# Mutating a nanobody against a Burkholderia NUDIX hydrolase

The target is a NUDIX hydrolase from the Burkholderia cepacia complex.

Target sequence: MKERATVLCRRGDRILLVARLNARWALPGGKPRPGEPLRDAARRELLEETGLVCGHARHLFRIAGAHKLHHVFLADIAPDAIARPMNEIAHCAWIDAESLGSLNCSQPTPLIVELAFDWLRQPHLVPGVADLDVFAGIAA

Starting nanobody, numbered sequentially along the chain: EVQLVESGGGLVQAGGSLRLFCAASGFTVSSYTMAWLRQAPGKRREWVALISRGGYISYADSVKDRFTISRDNAKNTVSLQMNSLKPEDTAIYFCARFSVSSPSLWGQGTQVTVSS

Here is the predicted structure of the unmutated complex.
């Protein structure tokens, strides 16, 4: 299964989504280069796709999509930084996380956001997410 | 008040089947990500299966192809069909609801015991 660095950028209840031209909305991210740690791939892909500089990327959990293993990172970005579509990305938008159900998103994107918000809200009540490979890296 | 109530647990011989049910009250199951988790004695709670509000389904590798999660919107229930059960599947099974805006909601659990 191919691995993907998947990046969550949060401003309150809003999250950053990107879309290629005529494509579904997704979280920023991509495949690591050969030998590249996934954390570095997360920071690089965010910069390449949106121009955002990530100060720190904290690994939250892993989750399998249909054919990719998503390693989800929370990106530490400046509160006033401006995202803009770069490279293959045609659109960037800060979207209210509650509104994801009404957007045409890639399949695991709404699920990843739901789990991430629950984890960040109550990490002690949700079984630990780090380093679990269980059924696509969804935290126990 | 919102609640989840699990049922259908029990004692079964290895190789057997069991179906768990999770009845929801106070909310509509199709509007949330719903999941089954389990906890064996002395072990951490682990994910078993989930179904997102959009219908995306994921399974733990240890149960893939043996267990099936499903949702019955008319009855407002989520179920877990468990086939080819193994002693390693012995655990308390919990139903849970997840959302962006609300803390996770958990049932009290139902015991599944698989004898050799």
């Amino acid at each position: 299964m191919k691995e993907r660095a998947t990046v969550l950028c949060r401003r309150g209840d809003r999250i950053l989504l990107v879309a290629r031209l005529n494509a579904r909305w997704a979280l920023p991210g991509g495949k690591p280069r050969p030998g590249e740690p996934l954390r570095d791939a997360a920071r690089r892909e965010l910069l390449e796709e949106t121009g955002l500089v990530c100060g720190h990327a904290r690994h939250l959990f892993r989750i399998a999509g249909a054919h990719k293993l998503h390693h989800v990172f929370l990106a530490d970005i400046a509160p006033d930084a401006i995202a803009r579509p770069m490279n293959e990305i045609a659109h960037c938008a800060w979207i209210d996380a509650e509104s994801l159900g009404s957007l045409n998103c890639s399949q695991p994107t709404p699920l990843i956001v739901e789990l991430a918000f629950d984890w960040l809200r109550q990490p002690h009540l949700v079984p630990g997410v780090a380093d679990l490979d269980v059924f696509a890296g969804i935290a126990a | 008040e919102v609640q989840l109530v699990e049922s259908g647990g029990g004692l079964v011989q290895a190789g057997g089947s069991l179906r768990l049910f999770c009845a929801a009250s106070g909310f509509t199951v199709s509007s949330y990500t719903m999941a089954w988790l389990r906890q064996a004695p002395g072990k951490r709670r682990e994910w078993v299966a989930l179904i997102s509000r959009g219908g995306y389904i994921s399974y733990a590798d240890s149960v893939k192809d043996r267990f099936t999660i499903s949702r019955d919107n008319a009855k407002n229930t989520v179920s877990l069909q468990m086939n080819s059960l193994k002693p390693e599947d012995t655990a308390i099974y919990f139903c849970a609801r997840f959302s962006v805006s609300s803390p996770s909601l958990w049932g009290q659990g139902t015991q599944v015991t698989v004898s050799s």

Nothing here is measured: every structure and every effect on binding is a computed prediction.

## 1. Leu50Val/Ser101Lys/Pro103Arg

In the starting nanobody, Leu50 in CDR2 rests against target Leu111. In CDR3, Ser101 hydrogen-bonds to target Glu98 and Pro103 lies against target Gln122. Together, the mutations boost predicted binding, and this design becomes the reference, the basis for further mutations.

The pose shifts. Val50 keeps its contact, Arg103 only grazes the target, and Lys101 forms a salt bridge with target Asp13 while lying against Glu98. Lysine plausibly suits this acidic patch, though its contribution is not isolated.

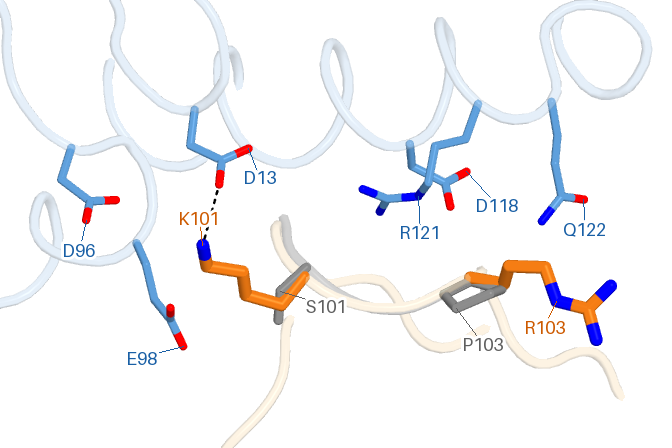
Ser101Lys and Pro103Arg near target Asp13, Glu98 and Gln122, with old side chains gray, new ones orange and target residues blue. In every panel, a dashed line is a polar contact in that particular model; the text follows the consensus of the predictions, so the two can differ.

## 2. Arg53His/Ser104Asn

Arg53 in CDR2 makes a salt bridge with target Glu114, and Ser104 in CDR3 bonds to target Asp118 through both backbone and side chain. The prediction is a large setback, so the reference stays.

No reliable pose emerges. Mostly neutral histidine may replace arginine poorly, or asparagine may fit badly beside Asp118.

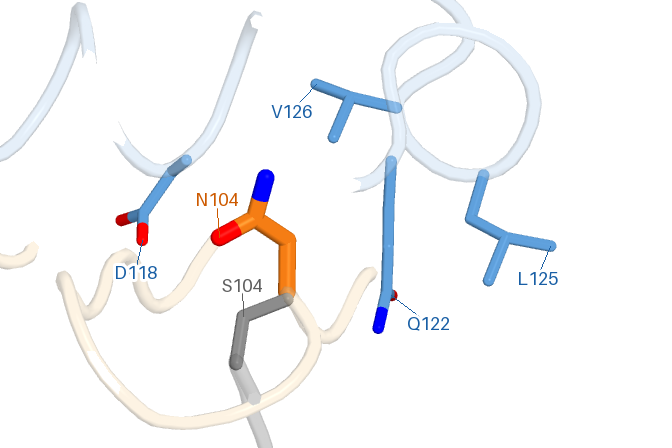
Ser104Asn near target Asp118 and Gln122.

## 3. Ser102Leu/Ser104His

The backbone of Ser102 in CDR3 hydrogen-bonds to target Arg121, while Ser104 holds target Asp118. The variant's modelled grip is looser than before, and it is dropped.

Both positions keep their bonds, and His104 adds one to target Gln122. The contacts do not explain the loss, a reminder that extra bonds guarantee nothing.

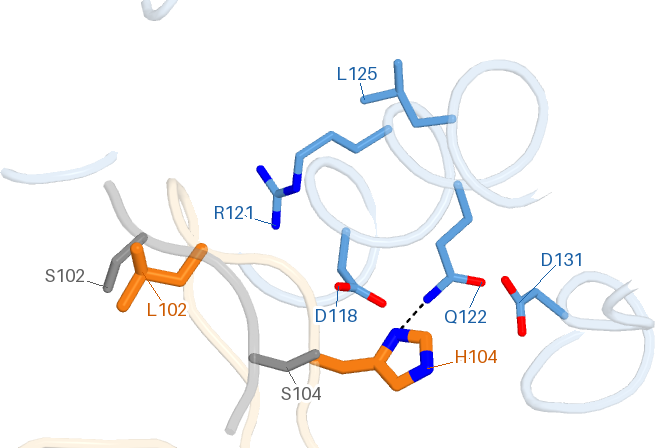
Ser102Leu and Ser104His near target Asp118, Arg121 and Gln122.

## 4. Ser102Gln/Ser104Pro

The same two serines, bonded to target Arg121 and Asp118, change again. This variant is predicted to be a far worse binder than the reference and is set aside.

Its placement is uncertain. Proline has neither a backbone NH nor a hydroxyl to offer Asp118, a likely cost, although Gln102 may share the blame.

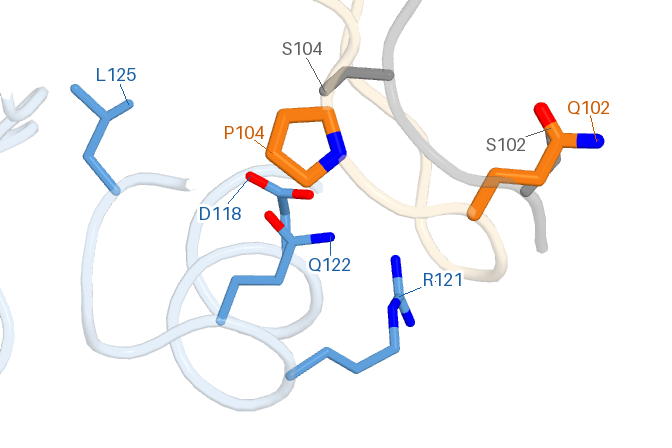
Ser102Gln and Ser104Pro near target Asp118 and Arg121.

## 5. Val100Gln/Ser102Ile

Val100 in CDR3 nestles among target Ala97, Glu98, Glu114 and Phe117. Like Ser102, it bonds through its backbone to target Arg121. The pair is computed to lower affinity sharply and is not kept.

The complex has no dependable structure. Polar glutamine may suit this partly hydrophobic pocket poorly, but Ile102 could also matter.

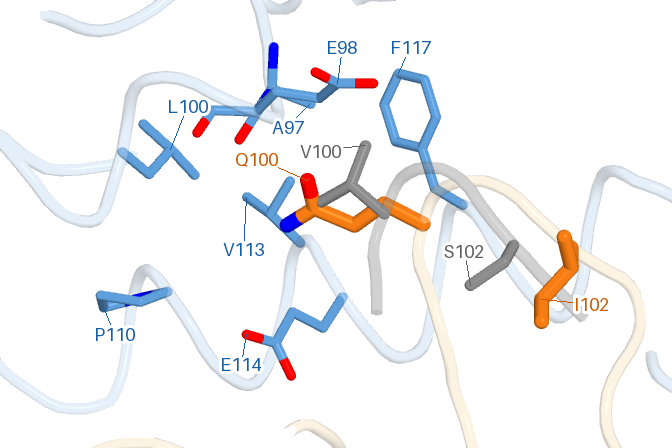
Val100Gln and Ser102Ile, with target Ala97, Glu114 and Phe117.

## 6. Val100Leu

Val100 now changes alone, in its pocket between target Ala97 and Phe117. The mutation is a predicted gain for binding and joins the reference.

Leu100 retains all of valine's contacts and also reaches target Val113, while the nanobody's framework Trp47 picks up target Phe135. One extra carbon probably fills the pocket better while keeping it nonpolar.

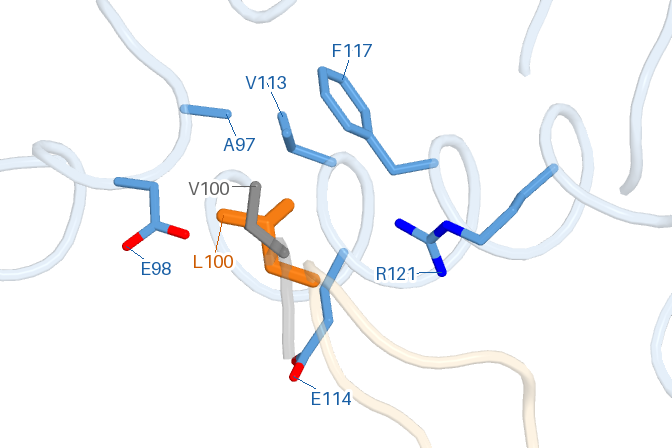
Val100Leu among target Ala97, Val113 and Phe117.

## 7. Phe98Arg

Phe98 in CDR3 lies against target Leu115, Asp118, Val134 and Phe135. Arginine here greatly reduces predicted binding, so phenylalanine stays.

No convincing pose results. Although Asp118 offers an opposite charge, the other neighbours are hydrophobic, and burying a charge among them is probably costly.

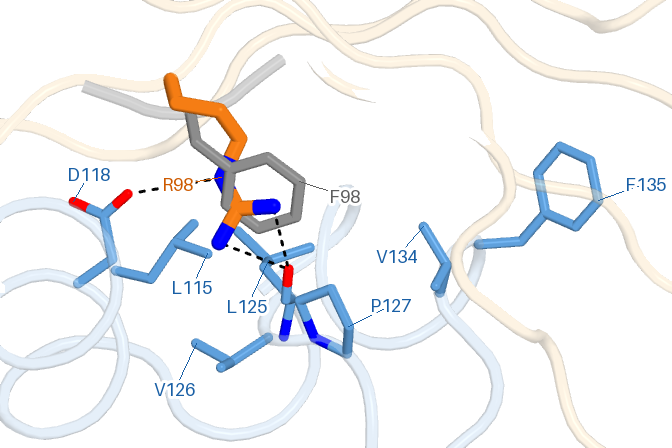
Phe98Arg near target Leu115, Asp118, Val134 and Phe135.

## 8. Tyr56Ser/Leu100Ile/Ser104Thr

Tyr56 in CDR2 covers target Gln107, Pro108 and Leu111 and bonds to the backbone of target Ala66. Leu100 fills its pocket, and Ser104 binds target Asp118. The computed result is a major setback, and none of the mutations is kept.

The pose is unresolved. Serine gives up tyrosine's broad ring, and the other replacements branch near the backbone, possibly crowding CDR3. These effects cannot be separated.

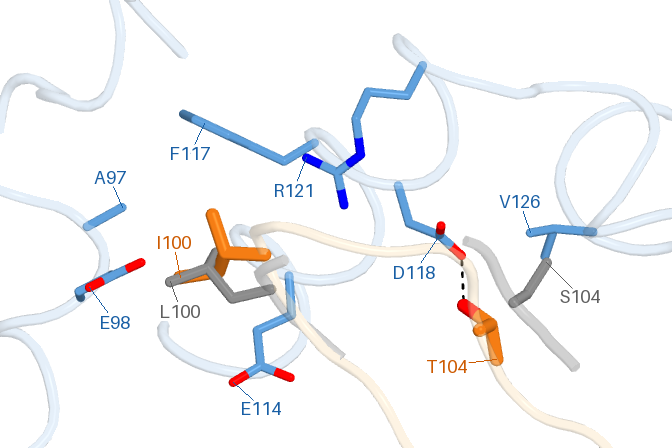
Leu100Ile and Ser104Thr near target Phe117, Asp118 and Arg121.

## 9. Phe98Asp

Phe98, on the patch around target Leu115 and Phe135, now becomes acidic. The predicted grip is much looser, leaving the reference unchanged.

There is no trustworthy pose. Aspartate may repel target Asp118, but since arginine also fares badly, the simpler inference is that this site disfavors either charge.

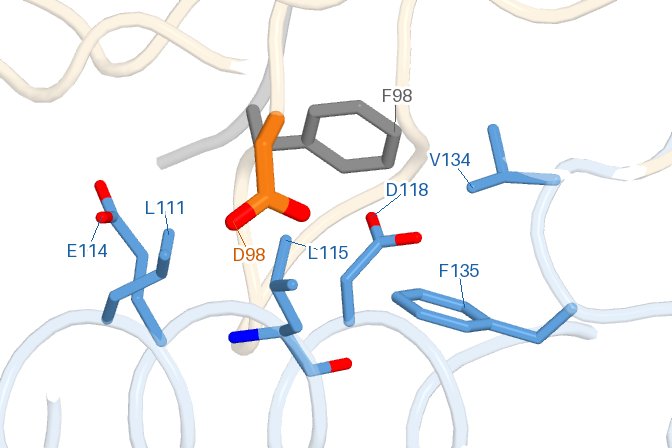
Phe98Asp, laid onto the reference pose, near target Leu115, Asp118 and Phe135.

## 10. Val50Leu/Arg53Tyr/Leu100Gln

Val50 touches target Leu111, Arg53 now only brushes target Glu114, and Leu100 occupies the pocket by target Phe117. The variant is expected to bind far worse than the reference and is discarded.

It cannot be placed with confidence. Gln100 appears in a second large loss, consistent with a nonpolar preference there, though it again comes with other mutations.

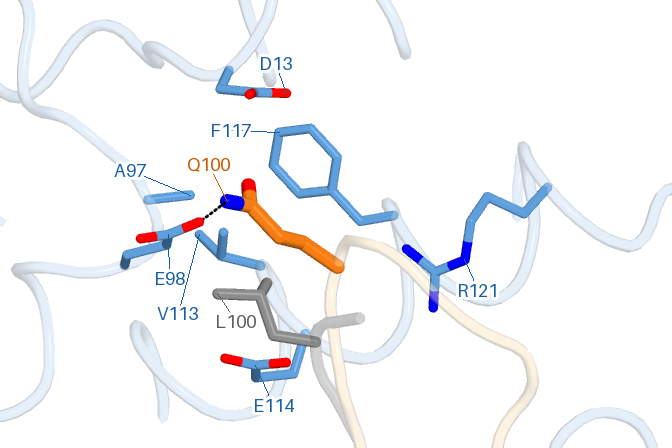
Leu100Gln among target Ala97, Val113 and Phe117.

## 11. Ser58Arg

Ser58 in CDR2 hydrogen-bonds to the backbone of target Ala64. Arginine is modelled as strongly affinity-lowering and is not adopted.

No clear pose is found. A short hydroxyl side chain can sit close against the target's main chain, where arginine is probably too long.

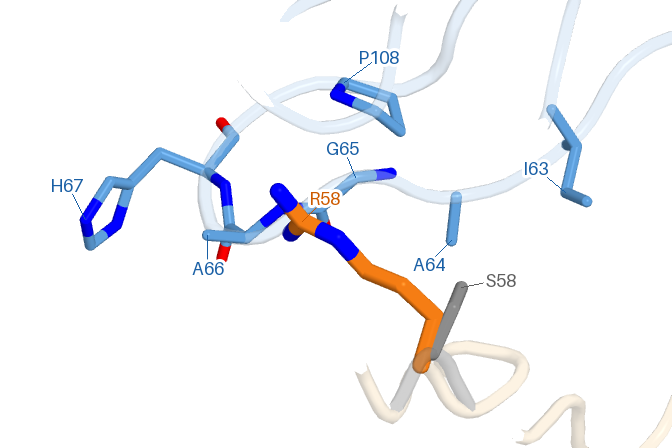
Ser58Arg, laid onto the reference pose, near target Ile63 and Ala64.

## 12. Ser58Thr/Phe98Val

Ser58, bonded to target Ala64, changes along with Phe98, which spans target Leu115, Asp118, Val134 and Phe135. The pair is a gain for predicted binding and is carried forward.

Thr58 keeps the bond and adds contact with target Ile63. Val98 meets target Glu114, Leu115 and Asp118, so this position can do without a ring. As the pose shifts, nanobody framework residues Leu37 and Gln39 reach target Leu125 and Val126, respectively. Nanobody Trp47 loses target Ile63 and Phe135, and Tyr56 loses its bond to target Ala66. The gain may reflect this resettling, and neither mutation can claim it alone.

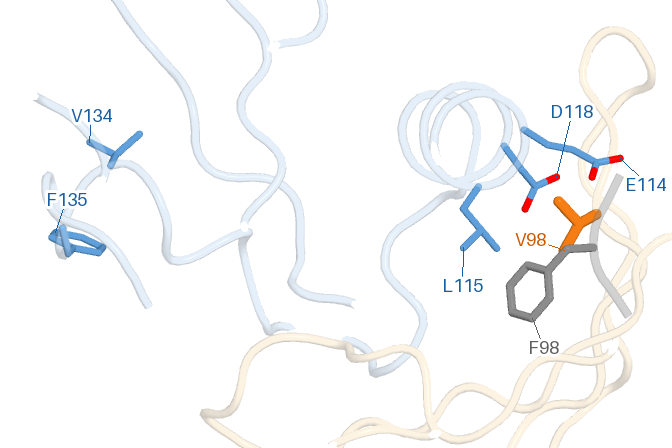
Phe98Val near target Glu114, Leu115 and Asp118.

## 13. Thr33Gln

Thr33 in CDR1 hydrogen-bonds to target Glu114. What glutamine does here is cut predicted binding severely, so threonine remains.

The pose becomes uncertain. Glutamine can also donate a hydrogen bond, but its longer side chain may overshoot this partner.

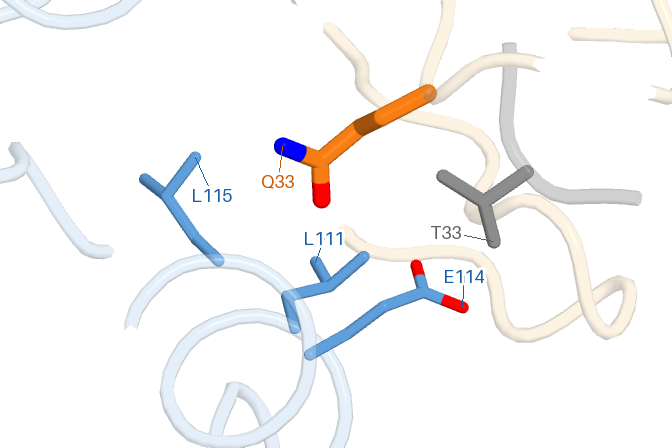
Thr33Gln near target Leu111, Glu114 and Leu115.

## 14. Val50Leu/Ser99Phe

Val50 sits against target Leu111 and Leu115, and the backbone of Ser99 in CDR3 bonds to target Arg121. The prediction is a large setback, and the reference stands.

The nanobody adopts a different pose. Leu50 touches target Leu111 and Phe135, while Phe99 loses the Arg121 bond and merely skims target Gln122. The starting design accommodates Leu50, so the bulky ring is the likelier, though unproven, cause.

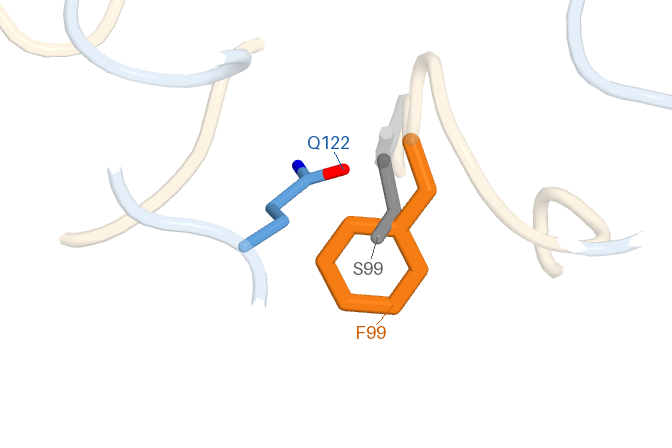
Ser99Phe near target Gln122, with the old binder laid onto the new pose.

## 15. Tyr59Val

Tyr59 in CDR2 makes only glancing contact with target Ala64. The variant's computed grip is tighter than before, making it the reference.

Val59 is just as marginal at the interface, so the contacts do not explain the gain.

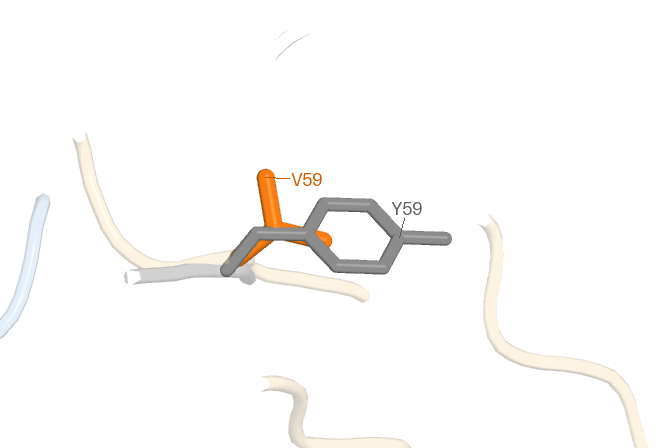
Tyr59Val, with no target residue close enough to be drawn.

## 16. Ser99Thr/Ser104Asp

Ser99 bonds through its backbone to target Arg121, and Ser104 through its side chain to target Asp118. This variant is predicted to bind much worse than the reference and is dropped.

It yields no reliable pose. Asp104 would put a negative charge beside target Asp118, a plausible penalty, though Thr99 may also disturb the loop.

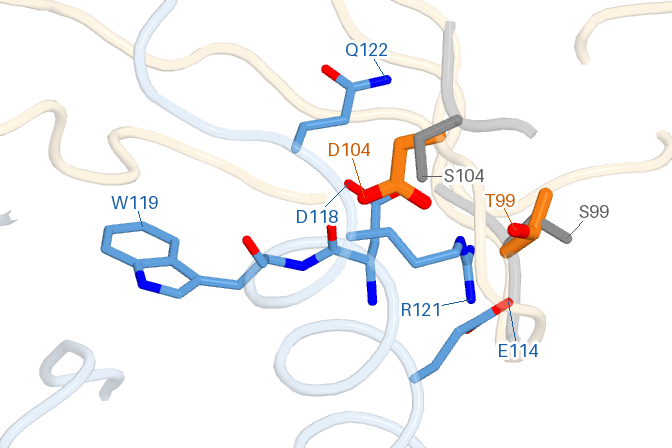
Ser99Thr and Ser104Asp, laid onto the reference pose, near target Asp118 and Arg121.

## 17. Leu100Ala/Ser104His

Leu100 fills the pocket lined by target Ala97, Val113 and Phe117, while Ser104 bonds to target Asp118. The pair is modelled as strongly affinity-lowering and is not kept.

No dependable pose emerges. Alanine would leave much of the pocket empty, but His104 also appears in the weaker design 3, so either may contribute.

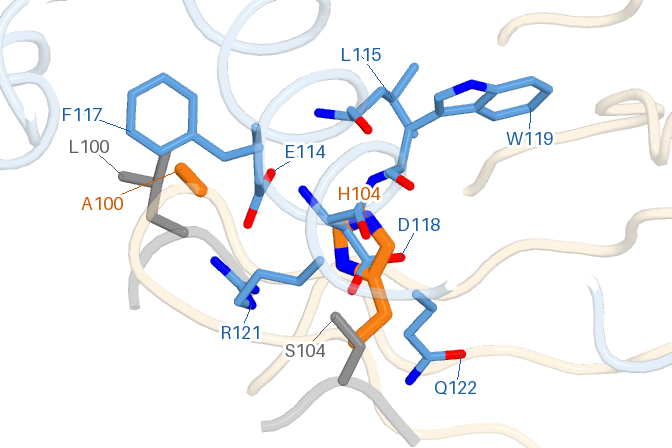
Leu100Ala and Ser104His, laid onto the reference pose, near target Phe117, Asp118 and Arg121.

## What this target wants from a binder

Design 15 is the best overall, with a confidently modelled interface and far better predicted binding than the start. It carries Leu50Val/Ser58Thr/Tyr59Val/Phe98Val/Val100Leu/Ser101Lys/Pro103Arg.

Final sequence: EVQLVESGGGLVQAGGSLRLFCAASGFTVSSYTMAWLRQAPGKRREWVAVISRGGYITVADSVKDRFTISRDNAKNTVSLQMNSLKPEDTAIYFCARVSLKSRSLWGQGTQVTVSS

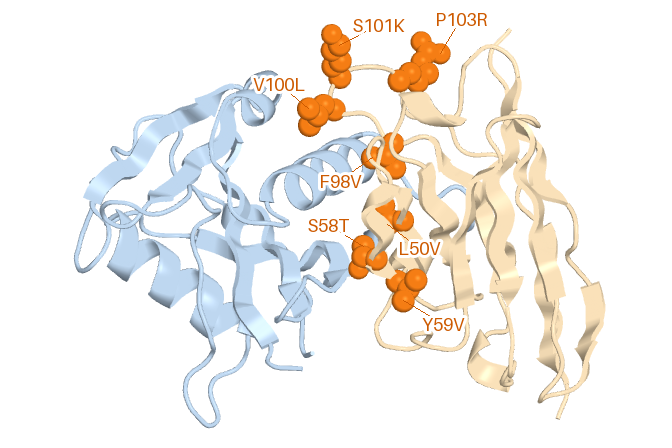
The final complex, with the target pale blue, the nanobody pale orange and side chains that differ from the start as orange spheres.

The predictions favor nonpolar side chains along the target helix running from Leu111 to Arg121. Nanobody Leu100 fills the pocket by target Val113 and Phe117, while nanobody Val50, Tyr56 and Val98 cover target Leu111 and Leu115. The framework extends this surface, with Trp47 against target Phe61, Leu115 and Trp119, and Phe94 against target Leu125 and Val126.

At the polar contacts, they favor small hydroxyl residues: nanobody Thr33 for target Glu114, Thr58 for the backbone of target Ala64, and Ser104 for target Asp118. Nanobody Ser99, Leu100 and Ser102 hold target Arg121 through their backbones. Charges fit where they have partners, with nanobody Lys101 finally pairing with target Glu98, and nanobody Asp61 with target Arg62.

The clearest things to avoid in the nanobody are a charge at 98, arginine at 58 and glutamine at 33. The predictions also disfavor a polar or tiny residue at 100 and replacing the serines at 99, 102 and 104, though that evidence comes only from combined mutations.